Mutations at an Antibody Interface with Cytochrome cL

The target is the cytochrome cL domain of a methanol dehydrogenase-like protein from Pseudomonadota, and the binder is an antibody Fv with a heavy chain (HC) and a light chain (LC). Cytochrome cL is known as the electron acceptor of methanol dehydrogenase. The site poses a mixed chemical problem. Helices and loops present small apolar residues, arginines and a glutamate close together, so a binder must bury greasy surface while also satisfying charges of both signs. The structures and the effects of mutations alike come from computation, not experiment.

Target sequence: MAYKVVDGSKVDANTFQGWKTWRALACERCHGAQQQGMVGPSLVEAFKTLDKNEFHRTVFGGRVDKGMPDFSSSQMMQKNWENLYAYLKGRSDGQIKPGDLQSIDAK
Starting design: VH: QVQLVQSGAEVVKPGASVKVSCKASGYTITDSIIHWVRQAPGQGLEWIGSIIPILERRNYAQKFQGRATLTVDTSISTAYMELSRLRSDDTAVYYCTRENLTSDNLKIVWGKGTTVTVSS VL: DIVMTQTPLSLSVTPGQPASISCKSSQSVTSSSGNTFFSWYLQKPGQSPQSLIYKGSNRVSGVPDRFSGSGSGTDFTLKISRVEAEDVGVYYCGQNLFFRLTFGSGTKVEIK

Backbone model:
Amino acid sequence: MAYKVVDGSKVDANTFQGWKTWRALACERCHGAQQQGMVGPSLVEAFKTLDKNEFHRTVFGGRVDKGMPDFSSSQMMQKNWENLYAYLKGRSDGQIKPGDLQSIDAK
Amino acid sequence: QVQLVQSGAEVVKPGASVKVSCKASGYTITDSIIHWVRQAPGQGLEWIGSIIPILERRNYAQKFQGRATLTVDTSISTAYMELSRLRSDDTAVYYCTRENLTSDNLKIVWGKGTTVTVSS
Amino acid sequence: DIVMTQTPLSLSVTPGQPASISCKSSQSVTSSSGNTFFSWYLQKPGQSPQSLIYKGSNRVSGVPDRFSGSGSGTDFTLKISRVEAEDVGVYYCGQNLFFRLTFGSGTKVEIK
């Protein structure tokens, strides 16, 4: 599994960084706050078939002609794209609930 | 360094149109949201509309629907705002602004403004 | 559109004293994921507006630390801990939650 989750809202440290990346890059402006889709497609649906390699191609310039920005110059995306994938996969699988998350390692 | 360079002052007659340009340097215009805002003498800030080049989307304030047209030429990194059927109360300073879609920084950067005077 | 209500409309301050400006939005500009799409701008006399605070509380680089932004959801405050002569101008709040931008009516700050 790309992620570990407890009670739908406590996730491993990498997946927690993925959720922070989702927020920081304001992906909700196009995909909706719960990834349900808006001007951009539903990610909870897309990730049912979108694998990690295709996600990488998508965020790094593969969908500019479809309206998805090229994040190649984003240091945050370069650093965290795998963490973002893990978060979105967990959302699409129905294992991670919408809303605020905590790290499993939080005290 | 992000900079927005706007075209020079315009004096136009009522009923005419004006087209203001906004050239971007230090960033790719396709990953931007460009807003246009005006300020009449002694008045506050009034949003005209926005253009999001990568989404091919334009949004207009209701007051400007049908009079304002926002375009972009990505080959020269330049956004344009055209306002038609000008009236004396369209006299204002017109600003372009930019947000970056691919940054964690949601800061808005402002151009210096273009004065448009509508005079009979 | 989201309406921004700014108070007071003007403020006359003795140099070195604090100032506080309030802005309320007609609906939350803090998303369910915690992003705050709210900014403060300053327009000094004869100049274009400039960003002071973004994301509700983040100072733009070069803005003195006597400026602070606070709040979330619908209620926001800009504080200037010690007003200086260079702080004179009109302060605007604004939201950029979606692809639309709306502003408060402005607060004119001047020195007594």

Residues are numbered sequentially along each chain. In the starting model, HC Ile54 and Leu55 in CDR-H2 pack around target Val64, Gly67 and Pro69, while HC Arg57 lies against target Val39. In CDR-H3, HC Glu99 forms a salt bridge with target Arg29, HC Leu101 meets target Pro69, and HC Asp104 sits against target Ala24 and Met76. The light chain covers target Arg23, Glu28 and Arg29, mainly with polar residues of CDR-L1 and with CDR-L3. This is the first working design.

The mutant HC R57Y/T102I changes one residue in CDR-H2 and one in CDR-H3. Arg57 packs on target Val39, and Thr102 packs on target Phe71. The pair is predicted to be neutral, and the working design stays as it is. Tyr57 still packs on Val39, and Ile102 touches Pro69 as well as Phe71. Both new side chains can make apolar contact, which probably explains why little is lost, though the extra contact brings no clear gain.

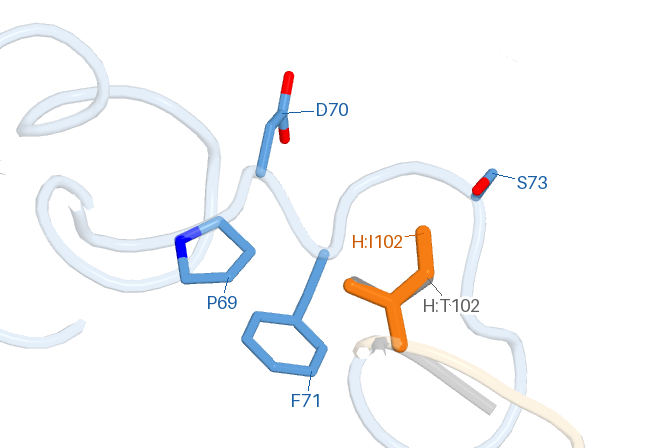
HC T102I beside target Pro69, Asp70, Phe71 and Ser73, with the old side chain in gray, the new one in orange and the target's residues in blue. These views use one predicted model apiece and draw its polar contacts as dashes; the text counts only contacts that most of the models share.

The next mutant, LC N35L/F99H, alters CDR-L1 and CDR-L3. The side chain of Asn35 hydrogen-bonds to the backbone of target Arg23 and to target Glu28, while Phe99 only grazes target Arg29, Cys30 and Val39. Predicted binding is weaker, so the working design is kept. Neither new residue has a reliable placement in the model. Leucine cannot replace asparagine's side-chain hydrogen bonds, a likely cost, but the share due to His99 is unknown.

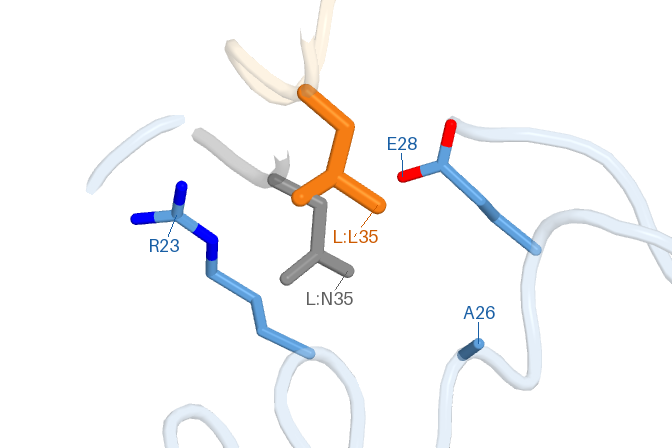
LC N35L beside target Arg23, Ala26 and Glu28.

LC S33D/F37Y places both mutations in CDR-L1. Ser33 hydrogen-bonds to target Arg23 through its backbone and also to target Glu28; Phe37 packs on target Ala26 and Arg29. The modelled interaction gets much weaker, and the mutant is set aside. The model gives no dependable position for Asp33 or Tyr37. An aspartate here would bring negative charge towards Glu28, so repulsion is a plausible cause, although the two mutations are not separated.

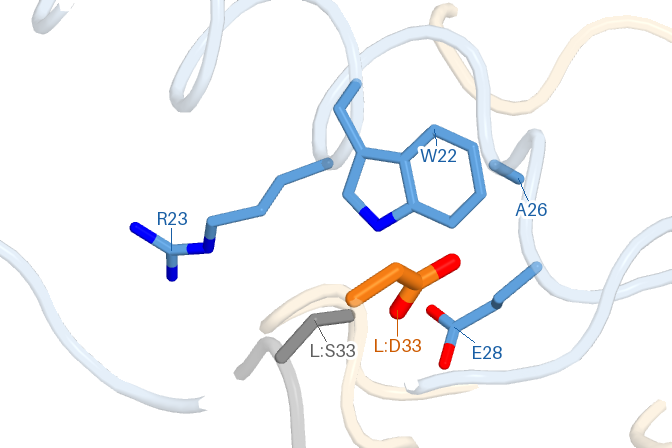
LC S33D, with the mutant laid onto the earlier design's pose, beside target Trp22, Arg23, Ala26 and Glu28.

HC R57Y appears again in the mutant HC R57Y/LC N96H. Arg57 packs on target Val39, and Asn96, in CDR-L3, makes a backbone hydrogen bond to target Arg29. Predicted binding is weaker, and the working design is unchanged. The placement of both new residues is uncertain. Since Tyr57 was tolerated alongside Ile102, His96 may be the costlier change, but this mutant alone cannot show it.

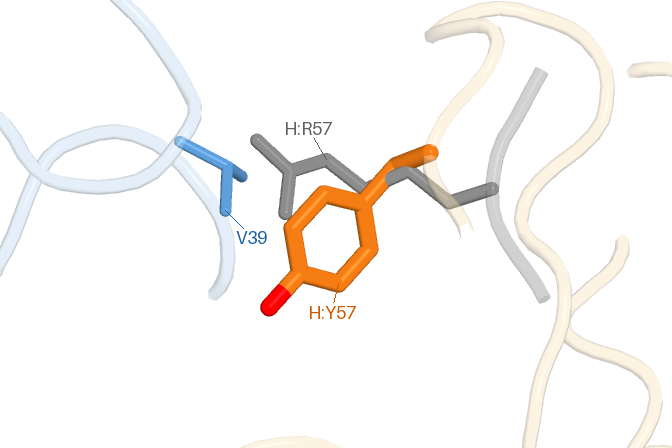
HC R57Y beside target Val39.

LC N96R is a single mutation at that same CDR-L3 position, where the asparagine backbone hydrogen-bonds to target Arg29. It is predicted to be deleterious, and Asn96 remains. Arg96 has no trustworthy position in the model. Its positive charge would lie near that of Arg29, so repulsion may contribute in this sequence.

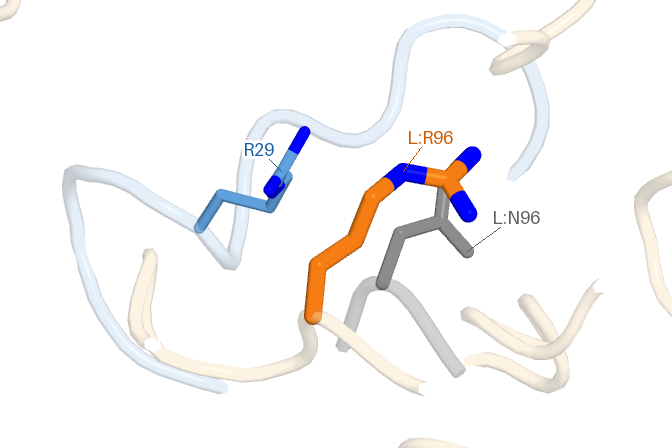
LC N96R beside target Arg29.

The mutant HC T102D/LC N96T joins a CDR-H3 mutation to another at LC position 96. Thr102 packs on target Phe71, and Asn96 keeps its backbone hydrogen bond to target Arg29. The modelled interaction gets much weaker, and neither mutation is carried forward. Both replacements are poorly defined in the model. A charged aspartate is a poor match for the aromatic face of Phe71, which may account for part of the loss; Thr96 could account for some too.

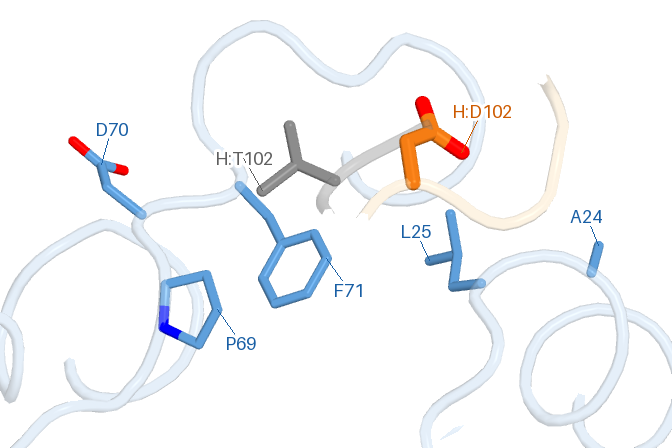
HC T102D beside target Ala24, Leu25, Pro69, Asp70 and Phe71.

In LC S31T/F98L, the mutations fall in CDR-L1 and CDR-L3. Ser31 hydrogen-bonds to target Glu28. Phe98 makes a backbone hydrogen bond to target Arg29 and packs on target Met38. Predicted binding is stronger, and this mutant becomes the working design, with Thr31 and Leu98. Thr31 keeps the hydrogen bond to Glu28 and now packs on it as well, whereas Leu98 makes only slight contact with Met38. The extra methyl group of threonine probably helps, but the pair is not separated.

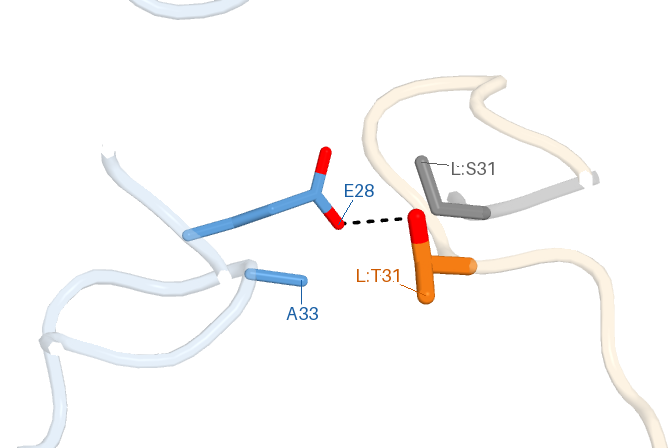
LC S31T beside target Glu28 and Ala33.

HC S103W/LC F37R puts a large side chain in CDR-H3 and a charged one in CDR-L1. Ser103 lightly touches target Ala24, Leu25 and Ala26, and Phe37 packs on target Glu28 and Arg29. The result is a much weaker predicted interaction, and the working design stands. Neither residue settles into a reliable pose. Tryptophan is far bulkier than serine and may not fit where Ser103 sits, but the contribution of Arg37 is not isolated.

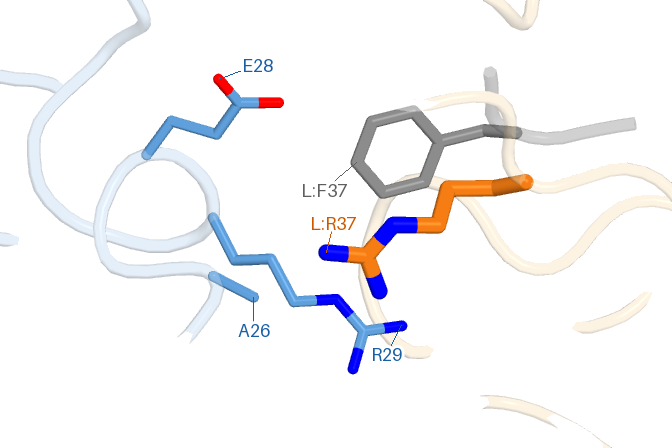
LC F37R beside target Ala26, Glu28 and Arg29.

LC T31S/S33D restores serine at position 31 and brings aspartate back to position 33. Thr31 hydrogen-bonds to and packs on target Glu28; Ser33 hydrogen-bonds to target Trp22 and, through its backbone, to target Arg23. Predicted binding is much weaker, so Thr31 and Ser33 stay. The model places neither new residue with confidence. Both mutants containing Asp33 lose heavily, which fits repulsion from nearby Glu28, though each also carries a second mutation.

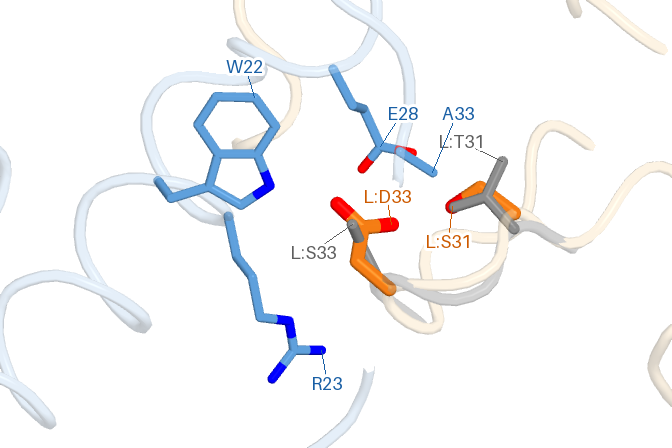
LC S33D and T31S, with the mutant laid onto the earlier design's pose, beside target Trp22, Arg23, Glu28 and Ala33.

LC S32N/N96F pairs CDR-L1 with CDR-L3 once more. Ser32 has only faint contact with target Ala33, Gln34, Gly99 and Asp100, and Asn96 makes its backbone hydrogen bond to target Arg29. The pair is predicted to be deleterious and is not kept. Asn32 has no lasting contact with the target, while Phe96 preserves the backbone hydrogen bond. The contacts therefore do not explain the loss.

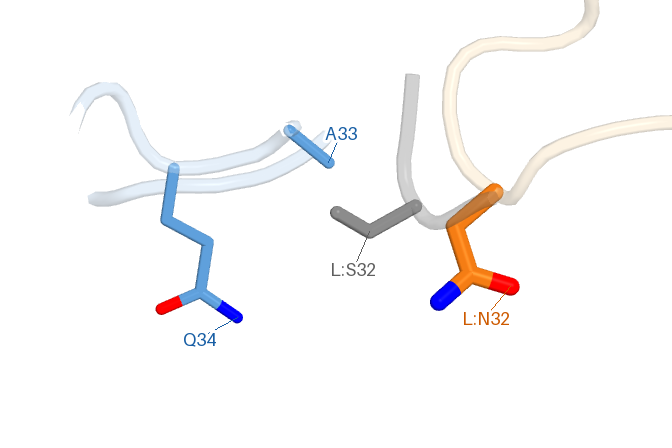
LC S32N beside target Ala33 and Gln34.

LC S32A/F99G trims two side chains. Ser32 has the same faint contacts as before, but Phe99 in the working design packs on target Arg29 and Val39. The modelled interaction gets much weaker, and both original residues remain. The new residues are not confidently placed. Glycine has no side chain with which to replace the phenylalanine's packing, a likely source of loss, though Ala32 is not tested alone.

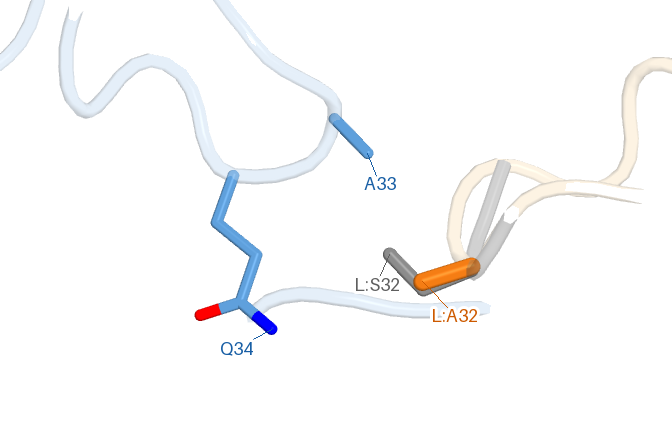
LC S32A beside target Ala33 and Gln34.

HC R57D/D104F changes CDR-H2 and CDR-H3 together. Arg57 packs on target Val39; Asp104 packs on target Ala24 and shares a backbone-to-backbone hydrogen bond with it. Predicted binding is much weaker, and the working design does not change. Neither Asp57 nor Phe104 has a dependable pose. Phenylalanine is much larger than aspartate and may crowd the surface around Ala24, but Asp57 could be equally responsible.

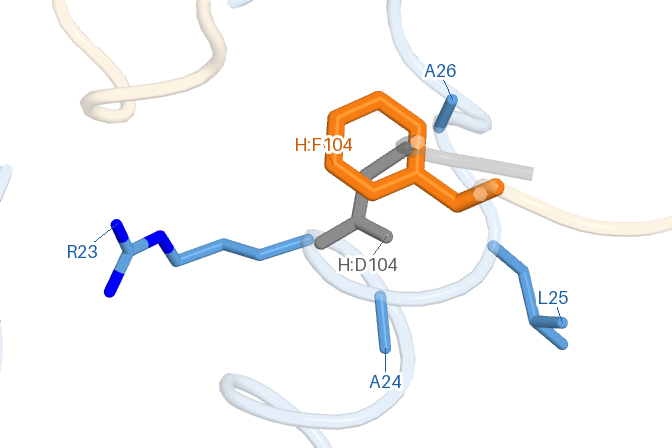
HC D104F beside target Arg23, Ala24, Leu25 and Ala26.

HC R57Q tests position 57 by itself, where arginine packs on target Val39. This single mutation is predicted to be strongly deleterious, so Arg57 is retained. Gln57 scarcely reaches Val39. Glutamine is shorter than arginine and lacks tyrosine's ring, so lost packing is a reasonable explanation.

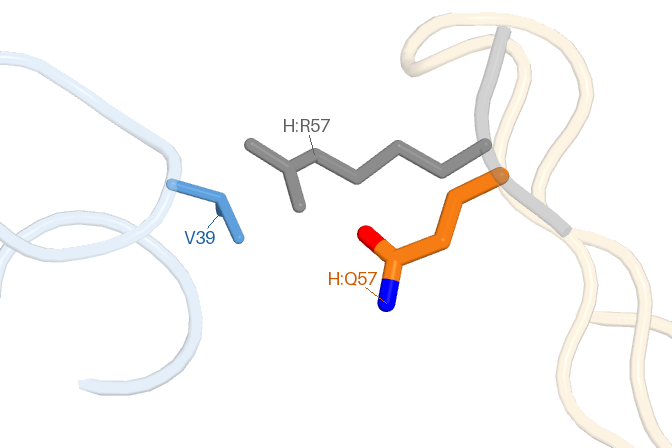
HC R57Q beside target Val39.

The mutant HC L106W/LC L98E enlarges a CDR-H3 side chain and puts a charge in CDR-L3. Leu106 barely meets target Arg29, and Leu98 has equally slight contact with target Met38. The modelled interaction gets stronger, and Trp106 and Glu98 enter the working design. Trp106 packs on target Ala26, while Glu98 makes no lasting contact with the target. The broad apolar surface of tryptophan is the likelier source of the gain, but the contribution of Glu98 remains open.

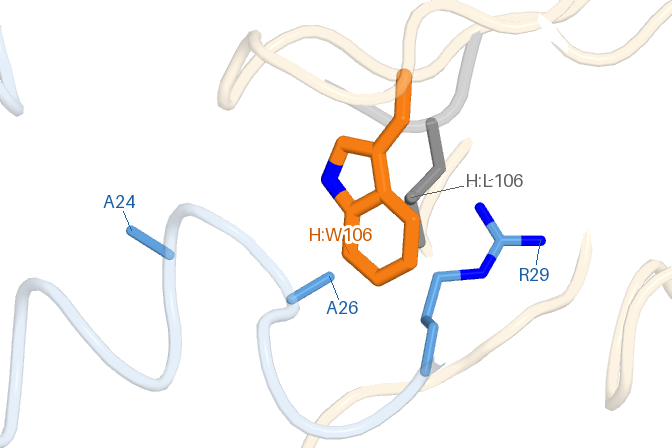
HC L106W, with the old binder laid onto the new pose, beside target Ala24, Ala26 and Arg29.

LC N96R returns as a single mutation, now in a design that carries Thr31, Glu98 and HC Trp106. Asn96 again makes a backbone hydrogen bond to target Arg29. This time the mutation is predicted to be beneficial, and Arg96 is carried forward. It lies close to Arg29 despite their like charges. Elsewhere, LC Gly34 gains a backbone hydrogen bond to target Arg23 and LC Asn35 packs on that residue, while HC Thr102 loses contact with target Pro69. The nearby negative charge of LC Glu98 may offset some repulsion, but the contacts do not settle why the outcome reverses.

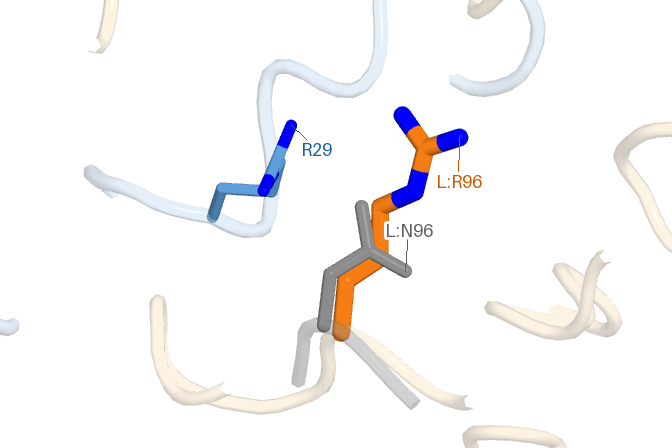
LC N96R beside target Arg29.

The best design overall therefore combines HC L106W with LC S31T, N96R and F98E. Its predicted binding is far stronger than that of the starting design, and its interface is modelled with confidence.

Final design: VH: QVQLVQSGAEVVKPGASVKVSCKASGYTITDSIIHWVRQAPGQGLEWIGSIIPILERRNYAQKFQGRATLTVDTSISTAYMELSRLRSDDTAVYYCTRENLTSDNWKIVWGKGTTVTVSS VL: DIVMTQTPLSLSVTPGQPASISCKSSQSVTTSSGNTFFSWYLQKPGQSPQSLIYKGSNRVSGVPDRFSGSGSGTDFTLKISRVEAEDVGVYYCGQRLEFRLTFGSGTKVEIK

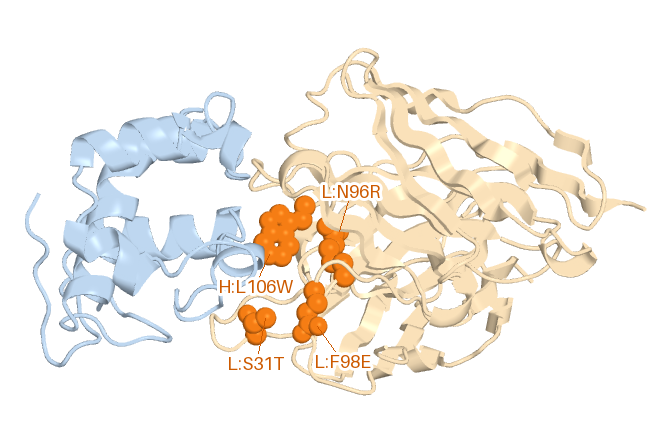
The whole final complex, with the target in pale blue, the binder in pale orange and the side chains that differ from the start as orange spheres.

What does this target want from a binder? The predictions favor apolar side chains at HC 54, 55 and 101, against target Val64, Gly67 and Pro69, and an acidic HC Glu99 to pair with target Arg29; these positions are never varied, so their importance is inferred from contacts alone. At HC 57 they favor a side chain that packs on target Val39: arginine does so, tyrosine is tolerated in one pair, and glutamine alone is costly. HC 106 suits a large aromatic residue near target Ala26, though its gain arrives together with LC Glu98.

On the light chain, the predictions favor small hydroxyl residues at positions 31 and 33 and asparagine at 35, all near target Glu28, with phenylalanine at 37 and 99 packing around target Arg29. Aspartate at LC 33 is best avoided, as is trimming LC 99 to glycine, although those warnings come from paired mutations. Aspartate at HC 102 and bulky residues at HC 103 or 104 carry the same caution. LC 96 teaches a broader lesson: arginine there is predicted to hurt in one design and help in another, so a mutation is worth testing again once its surroundings change.